A nanobody against arsenate reductase, swap by swap

The surface this nanobody covers is mostly helical, and it brings together a stretch near the start of the target's chain with another near the end, mixing acidic, polar and greasy side chains. The target is arsenate reductase from a Flavobacteriales bacterium. Every structure and binding outcome here is computed, and none is measured.

Target sequence: MKIYHNPRCSKSRNTLSALQQKSNNIEVIFYLKTSFKKNEILDILKKLNKNPFELIRKQEKIWKEKYQKRNITDQNEIIRILIKHPILIERPILIGEKFGVIGRDIESIEQFFHQEGI

Starting nanobody: QVQLVESGGGLVQAGGSLRLSCAASGSSFNFNSAGWYRQAPGKERELVAAIYSGGNTNYADSVKGRFTISRDNAKNTVYLQMNSLKPEDTAVYYCNFLNIRIRDDEGPVDSYWGKGTPVTVSS

Predicted starting complex, target first:
């Protein structure tokens, strides 16, 4: 199991703590430091069952200043932007073998626990 | 102190129905979500259905449209209505209750498993 973690985010810290109580086999990815490969984002999107626009944290300064007014519709361009500016990616992201969630609410974390059988 | 008691299993012919129940014993027990799992001989345990704290549900593709999970919070009970049963549904069925707290000062993730109730579907 993987968690894409931002240690400055309380929801990310709380979700990581909940996972660590259930498993010793959790890969913690500090995605703001390591960046994303394109195939990694594509795998995440597939497991989340989401399009790239659903990952965007639109309240971020960089989004408002550089991208909001461009009215981007091309999903591949959004993926390139997310790779360039990982702060734009909603967090934490929980990734299992076949399934993933954005672990920001209790129901999403329940879904992940039940799907992973933990 | 909390025990889960599964009931409603047994032998049924293909096309038949069963209703599984999973009741939590003990005072002041609450759960956020619950799931029904099954394990057939020689197979890994798989999730069959889950009901989440918000009331949303999820089903394995193999049971969609045939099985319905529900809950009665006043009785601390979760049900699995199994309709149009097939021989492939033959397994031991287990319930699981979760009570997860996601706060900076709260640690525990509470998980409780039943002992299982056998279901056999004959052709």
């Amino acid at each position: 199991m993987k968690i894409y973690h931002n240690p400055r985010c309380s929801k990310s810290r709380n979700t990581l703590s909940a996972l660590q109580q259930k498993s010793n086999n959790i890969e913690v990815i500090f995605y703001l430091k390591t960046s994303f490969k394109k195939n990694e984002i594509l795998d995440i999107l597939k497991k989340l069952n989401k399009n790239p626009f659903e990952l965007i944290r639109k309240q971020e300064k960089i989004w408002k200043e550089k991208y909001q007014k461009r009215n981007i519709t091309d999903q591949n361009e959004i993926i390139r932007i997310l790779i360039k500016h990982p702060i734009l990616i909603e967090r934490p992201i929980l990734i299992g073998e076949k399934f993933g969630v954005i672990g920001r609410d209790i129901e999403s974390i329940e879904q992940f626990f039940h799907q992973e059988g933990i | 102190q909390v025990q889960l008691v599964e009931s409603g299993g047994g032998l049924v012919q293909a096309g038949g129905s069963l209703r599984l129940s999973c009741a939590a014993s003990g005072s002041s027990f609450n759960f956020n979500s619950a799931g029904w799992y099954r394990q057939a001989p020689g197979k890994e345990r798989e999730l069959v259905a889950a009901i989440y704290s918000g009331g949303n549900t999820n089903y394995a593709d193999s049971v969609k449209g045939r099985f319905t999970i529900s809950r009665d919070n006043a009785k601390n009970t979760v049900y699995l209505q199994m309709n149009s049963l097939k021989p492939e549904d033959t397994a031991v069925y287990y319930c699981n209750f979760l009570n997860i707290r996601i706060r900076d000062d709260e640690g525990p993730v509470d998980s409780y498993w039943g002992k299982g109730t056998p279901v056999t579907v004959s052709s």

Numbering runs sequentially along each chain, without an antibody scheme. Every swap is in the binder, whose binding loops are CDR1, CDR2 and CDR3. Each variant is built on and compared with the incumbent, the best design so far.

Is swapping asparagine 56 to serine, along with arginine 103 to histidine, likely to harm binding? No, it is predicted to help. In CDR2, serine keeps asparagine's hydrogen bond to target Glu107 while giving up the packing against it. In CDR3, Arg103 only grazes target Asn14, and histidine finds no steady partner. Binder Leu98 gains contact with target Glu110. Neither swap can claim the credit alone, and both enter the incumbent.

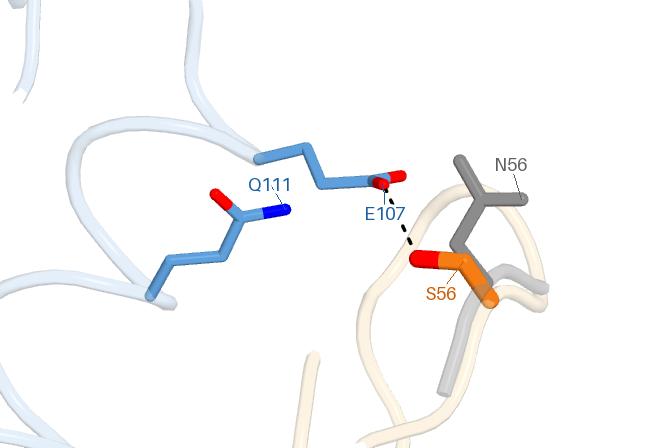
Asparagine 56 to serine beside target Glu107 and Gln111, with the old side chain gray, the new one orange and target residues blue. Each close-up shows one of several predicted models, with close polar atoms joined by dashes; the text follows the consensus of the predictions, so the two can differ.

Does alanine 34 to threonine enhance binding? No, predicted binding falls sharply. This CDR1 alanine just brushes target His114, and with threonine no reliable complex emerges. Perhaps a branched side chain disturbs the binder's surface there.

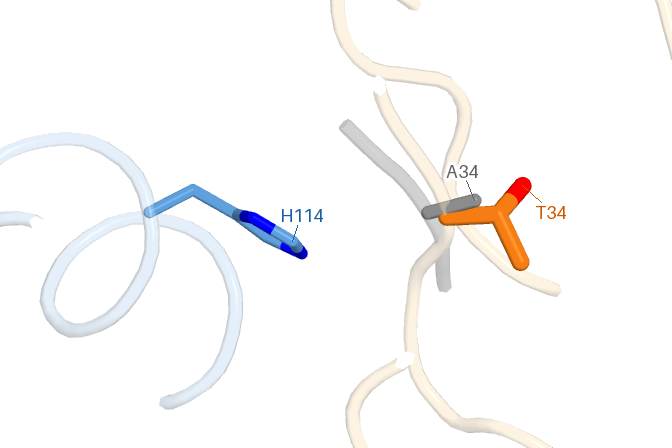
Alanine 34 to threonine near target His114, overlaid on the earlier pose.

Should we worry that serine 33 to aspartate might wreck binding? Yes, it is predicted to be far worse. The CDR1 serine rests against target Glu110 and hydrogen-bonds to His114, while the variant cannot be placed with confidence. The site may need a small neutral group, and aspartate adds both bulk and a negative charge beside a glutamate.

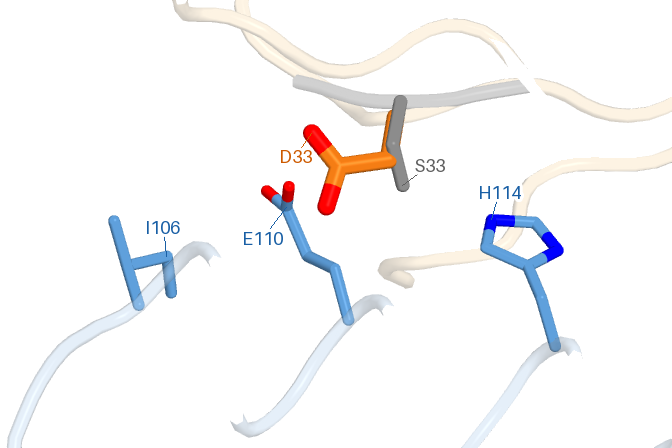
Serine 33 to aspartate near target Glu110 and His114, overlaid on the earlier pose.

True or false: serine 33 to histidine, with aspartate 105 to asparagine, binds about as well as the incumbent? False, it is predicted to bind much worse. Ser33's contacts are again at stake, as is a backbone hydrogen bond from CDR3's Asp105 to target Asn14, and no dependable pose results. Crowding at 33 would fit, though the second swap may contribute.

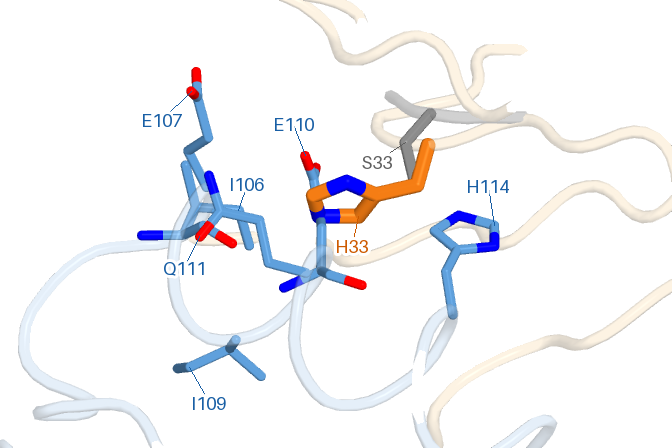
Serine 33 to histidine near target Glu110 and His114, overlaid on the earlier pose.

Is tyrosine 52 to histidine likely to be harmful? Yes, the predicted loss is large. This CDR2 tyrosine lies across target Glu107, Glu110, Gln111 and His114, and histidine leaves the docking uncertain. A smaller, more polar ring probably cannot cover the same stretch of helix.

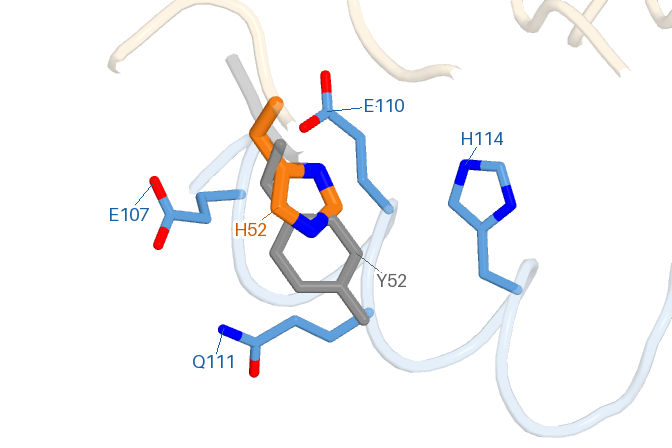
Tyrosine 52 to histidine with target Glu107, Glu110, Gln111 and His114, overlaid on the earlier pose.

Does proline 108 to arginine enhance binding? Yes, it is predicted to, and the swap joins the incumbent. Both residues make only glancing contact from CDR3 with target Gln21, and binder Ile100 even loses its packing on target Ile106. The contacts do not explain the gain, though removing proline's rigid ring may let the loop settle differently.

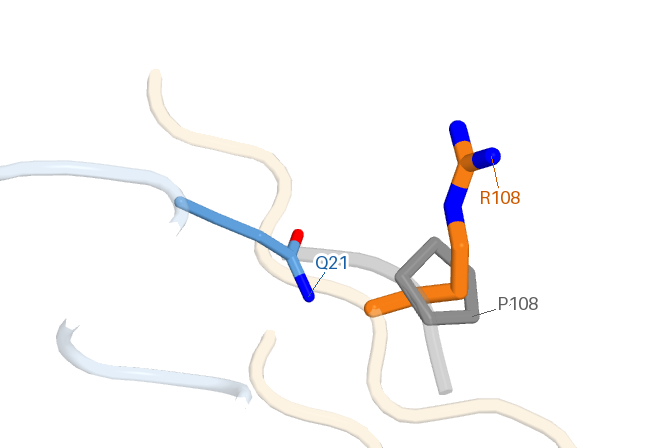
Proline 108 to arginine beside target Gln21.

Might glycine 107 to leucine, with serine 111 to phenylalanine, spoil binding? Yes, it is predicted to worsen. In CDR3, leucine keeps glycine's backbone hydrogen bond to target Gln21 and adds packing on Asn14 and Ala18. Phenylalanine presses on target Lys22 and Ile118, which serine scarcely reaches, and binder Ile100 regains target Ile106. But binder Ile102 loses target Asn14 and Ile106, and framework Tyr37 loses target Gly117. New contacts in one place may cost better ones elsewhere.

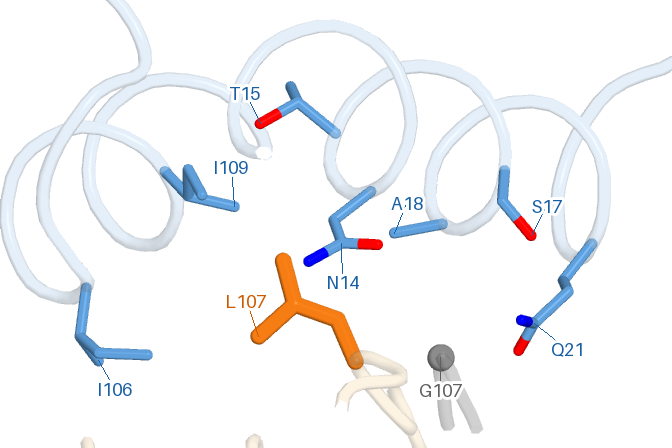
Glycine 107 to leucine near target Asn14, Ala18 and Gln21.

Is it true that tyrosine 52 to serine, with valine 109 to alanine, leaves binding about equal? No, the prediction is far worse. Val109, in CDR3, normally nestles among target Ala18, Gln21, Lys22 and Phe113, with a backbone hydrogen bond to Gln21. Now the binder docks elsewhere, Ser52 against target Asn49 and Ala109's backbone bonded to target Asn76. Trimming both side chains probably leaves too little to hold the original site.

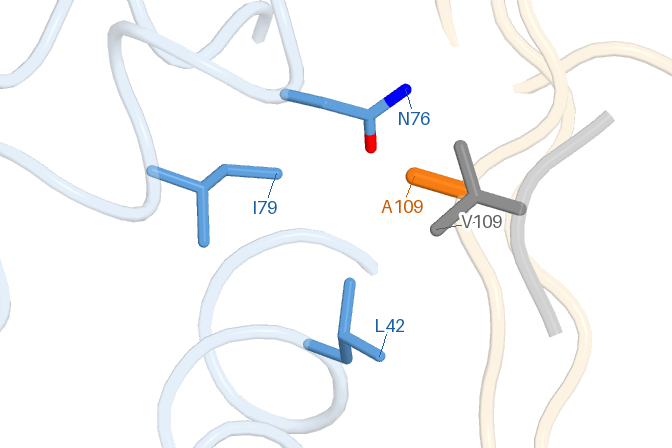
Valine 109 to alanine near target Leu42, Asn76 and Ile79, with the old binder overlaid on the new pose.

Is tyrosine 52 to histidine, paired with asparagine 96 to serine, likely to do harm? Yes, predicted binding is weaker. The binder relocates, with His52 touching target Asn49 and Lys50 and hydrogen-bonding to Glu54 and the Asn49 backbone. Position 96, in CDR3, trades a faint contact with target His114 for one with Gln75. These new bonds do not appear to replace what tyrosine provides.

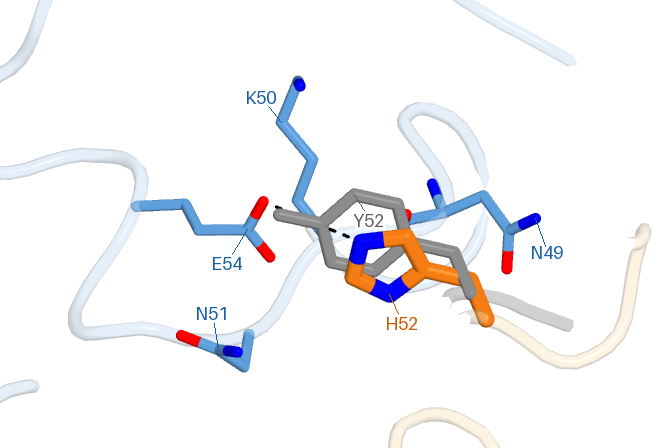
Tyrosine 52 to histidine near target Asn49, Lys50 and Glu54, with the old binder overlaid on the new pose.

Does tyrosine 52 to leucine, with valine 109 to tyrosine, strengthen binding? No, computed binding drops steeply, and no trustworthy pose remains. Leucine lacks the flat ring that covers the target's helix, while tyrosine may be too large for valine's niche by target Phe113. Either could be responsible.

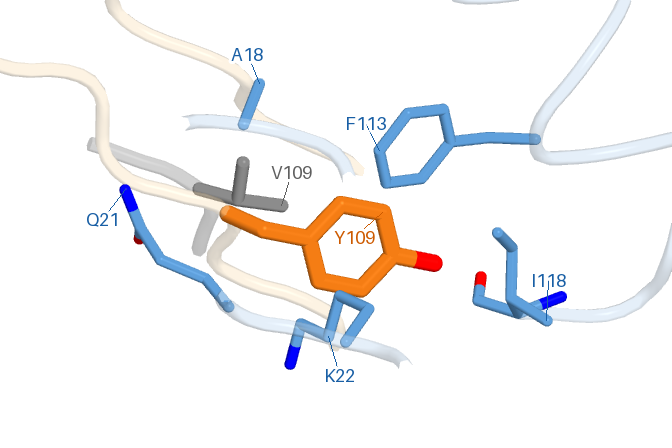
Valine 109 to tyrosine near target Ala18, Gln21, Lys22 and Phe113, overlaid on the earlier pose.

Should isoleucine 102 to threonine, with valine 109 to methionine, concern us? Yes, binding is expected to weaken. CDR3's Ile102 leaves target Asn14 and Ile106 behind as the binder shifts to another site. There Thr102 meets target Leu42, while Met109 touches Leu42, Pro52, Gln75 and Asn76, bonding to the last through its backbone. The original surface may prefer the branched, greasy pair.

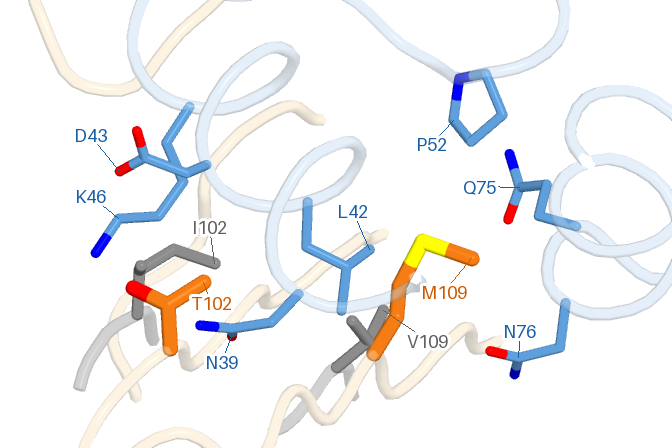
Valine 109 to methionine and isoleucine 102 to threonine near target Leu42, Gln75 and Asn76, with the old binder overlaid on the new pose.

True or false: asparagine 32 to alanine, with serine 111 to proline, matches the incumbent? False, it is predicted to bind far worse, with no convincing placement. Asn32 in CDR1 only skims target Glu110, as Ser111 skims target Lys22 and Ile118, so lost contacts explain little. Proline may distort the CDR3 backbone, but it is not tested alone.

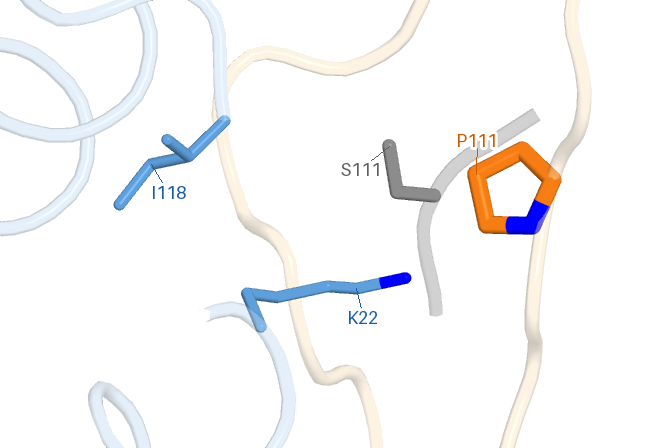
Serine 111 to proline near target Lys22 and Ile118, overlaid on the earlier pose.

Is aspartate 104 to glycine, with glycine 107 to methionine, likely to hurt? No, it is predicted to be beneficial, and both CDR3 swaps are carried forward. Position 104 stays marginal to target Asn14. Methionine keeps the backbone bond to target Gln21, adds one to Ser17, and packs on Asn14, Ala18 and Ile109. Binder Ser111 gains a hydrogen bond to target Lys22, Ile100 trades target Glu110 for Ile106, and Ile102 loses target Asn14. Methionine's flexible chain may reach where the earlier leucine does not, but the two have different companion swaps, so the credit stays with the pair.

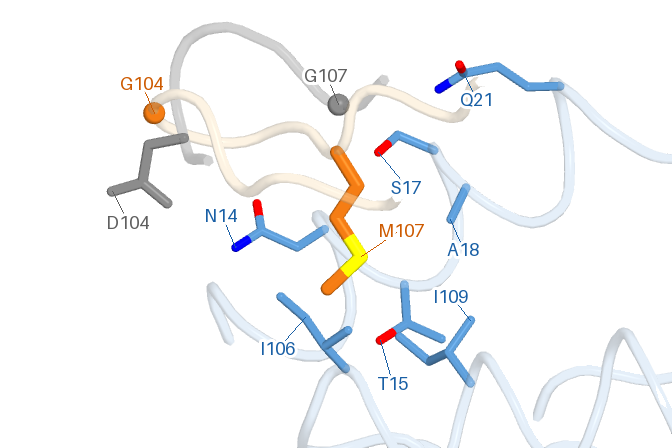
Glycine 107 to methionine and aspartate 104 to glycine near target Asn14, Ser17, Ala18, Gln21 and Ile109.

Does serine 33 to arginine, with glycine 54 to serine, enhance binding? No, it is predicted to reduce it greatly, leaving no secure pose. Arginine might seem a natural partner for target Glu110, but the snug serine site probably cannot take its length. The other swap could upset the backbone hydrogen bond from CDR2's Gly54 to target Glu107.

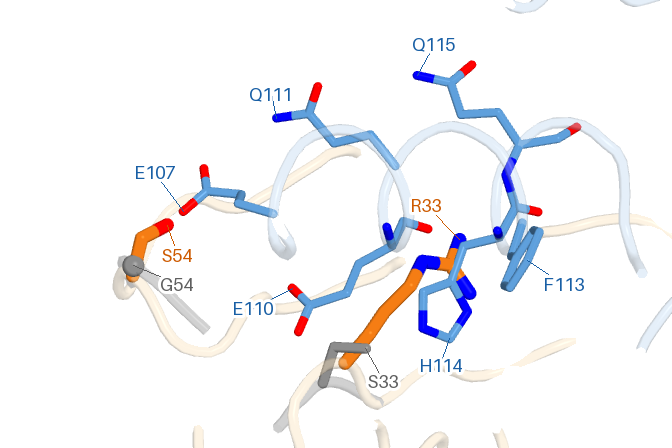
Serine 33 to arginine and glycine 54 to serine near target Glu107, Glu110 and His114, overlaid on the earlier pose.

Could glycine 35 to glutamate, with valine 109 to phenylalanine, wreck binding? Yes, the predicted damage is severe, and the complex becomes uncertain. Gly35 in CDR1 lies just within reach of target His114, where glutamate adds bulk and charge. Phenylalanine may also overfill valine's niche.

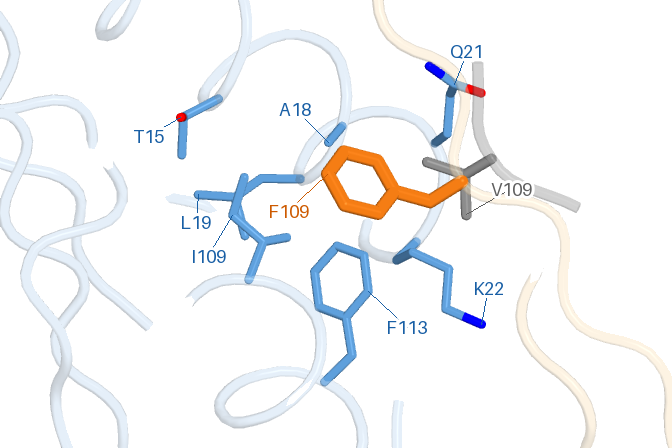
Valine 109 to phenylalanine near target Ala18, Gln21, Lys22 and Phe113, overlaid on the earlier pose.

Is it true that serine 53 to arginine, with isoleucine 100 to tryptophan, binds about equally? No, it is expected to bind much worse and has no credible pose. Ser53 in CDR2 hydrogen-bonds to target Glu110 through both backbone and side chain, while Ile100 in CDR3 sits against target Ile106, Ile109 and Phe113. Either replacement may be too big.

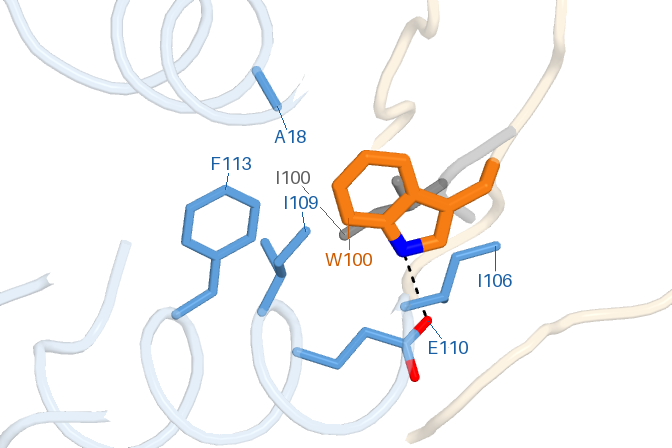
Isoleucine 100 to tryptophan near target Ile106, Ile109 and Phe113.

Is alanine 50 to leucine likely to be harmful? Yes, strongly so in the prediction. Like alanine, leucine packs from CDR2 on target His114. Binder Asn96 gains a hydrogen bond to that histidine, and Val109 a backbone bond to target Lys22. Yet framework Leu47 loses target His114 and Gln115, and binder Tyr52 loses His114 too. The extra bulk seems to wedge its neighbors away.

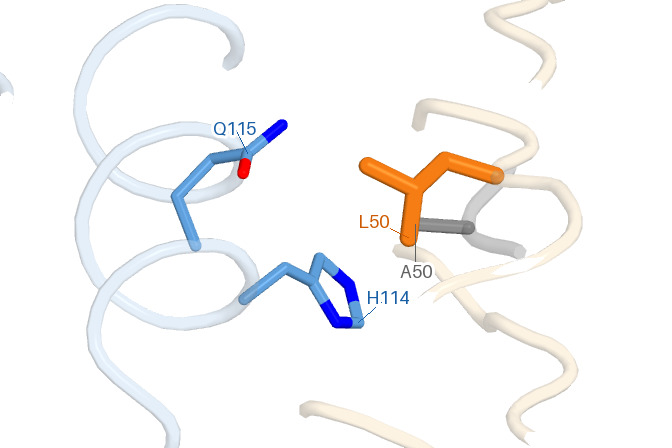
Alanine 50 to leucine beside target His114 and Gln115.

Which design stands best overall? It is the one carrying asparagine 56 to serine, arginine 103 to histidine, aspartate 104 to glycine, glycine 107 to methionine and proline 108 to arginine. It is predicted to bind far better than the start, through a confidently modelled interface that includes a salt bridge from binder Asp105 to target Arg13.

Final nanobody: QVQLVESGGGLVQAGGSLRLSCAASGSSFNFNSAGWYRQAPGKERELVAAIYSGGSTNYADSVKGRFTISRDNAKNTVYLQMNSLKPEDTAVYYCNFLNIRIHGDEMRVDSYWGKGTPVTVSS

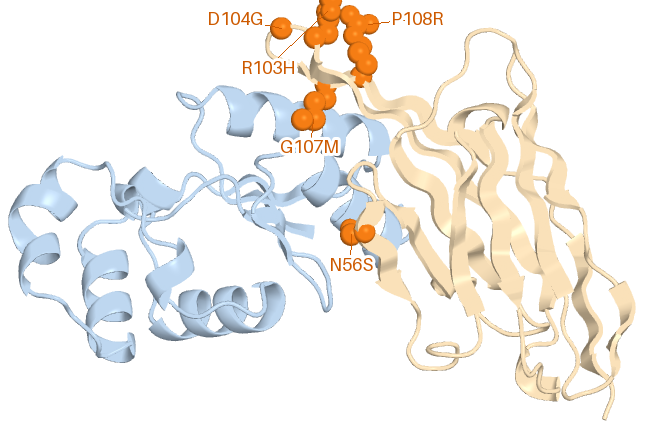
The final complex, with the target pale blue, the binder pale orange and side chains that differ from the start as orange spheres.

So what does this target want? Around its His114, the predictions favor small binder residues at 33, 34, 35 and 50, with framework Tyr37 hydrogen-bonding and Leu47 packing close by. Along the helix bearing target Glu107 and Glu110, they favor binder Tyr52's broad ring and short hydrogen-bonding residues: Ser53, Gly54 and Ser56.

On the greasy patch of target Ala18, Ile106, Ile109 and Phe113, they favor medium-sized nonpolar side chains: binder Leu98, Ile100, Ile102, Met107 and Val109, with CDR3's backbone bonding to target Asn14, Ser17 and Gln21. They argue against crowding His114, replacing Tyr52, or answering the target's glutamates with arginine at 33 or 53. Resizing Val109 or enlarging Ile100 also looks risky, although those swaps, like the two arginines, appear only in pairs.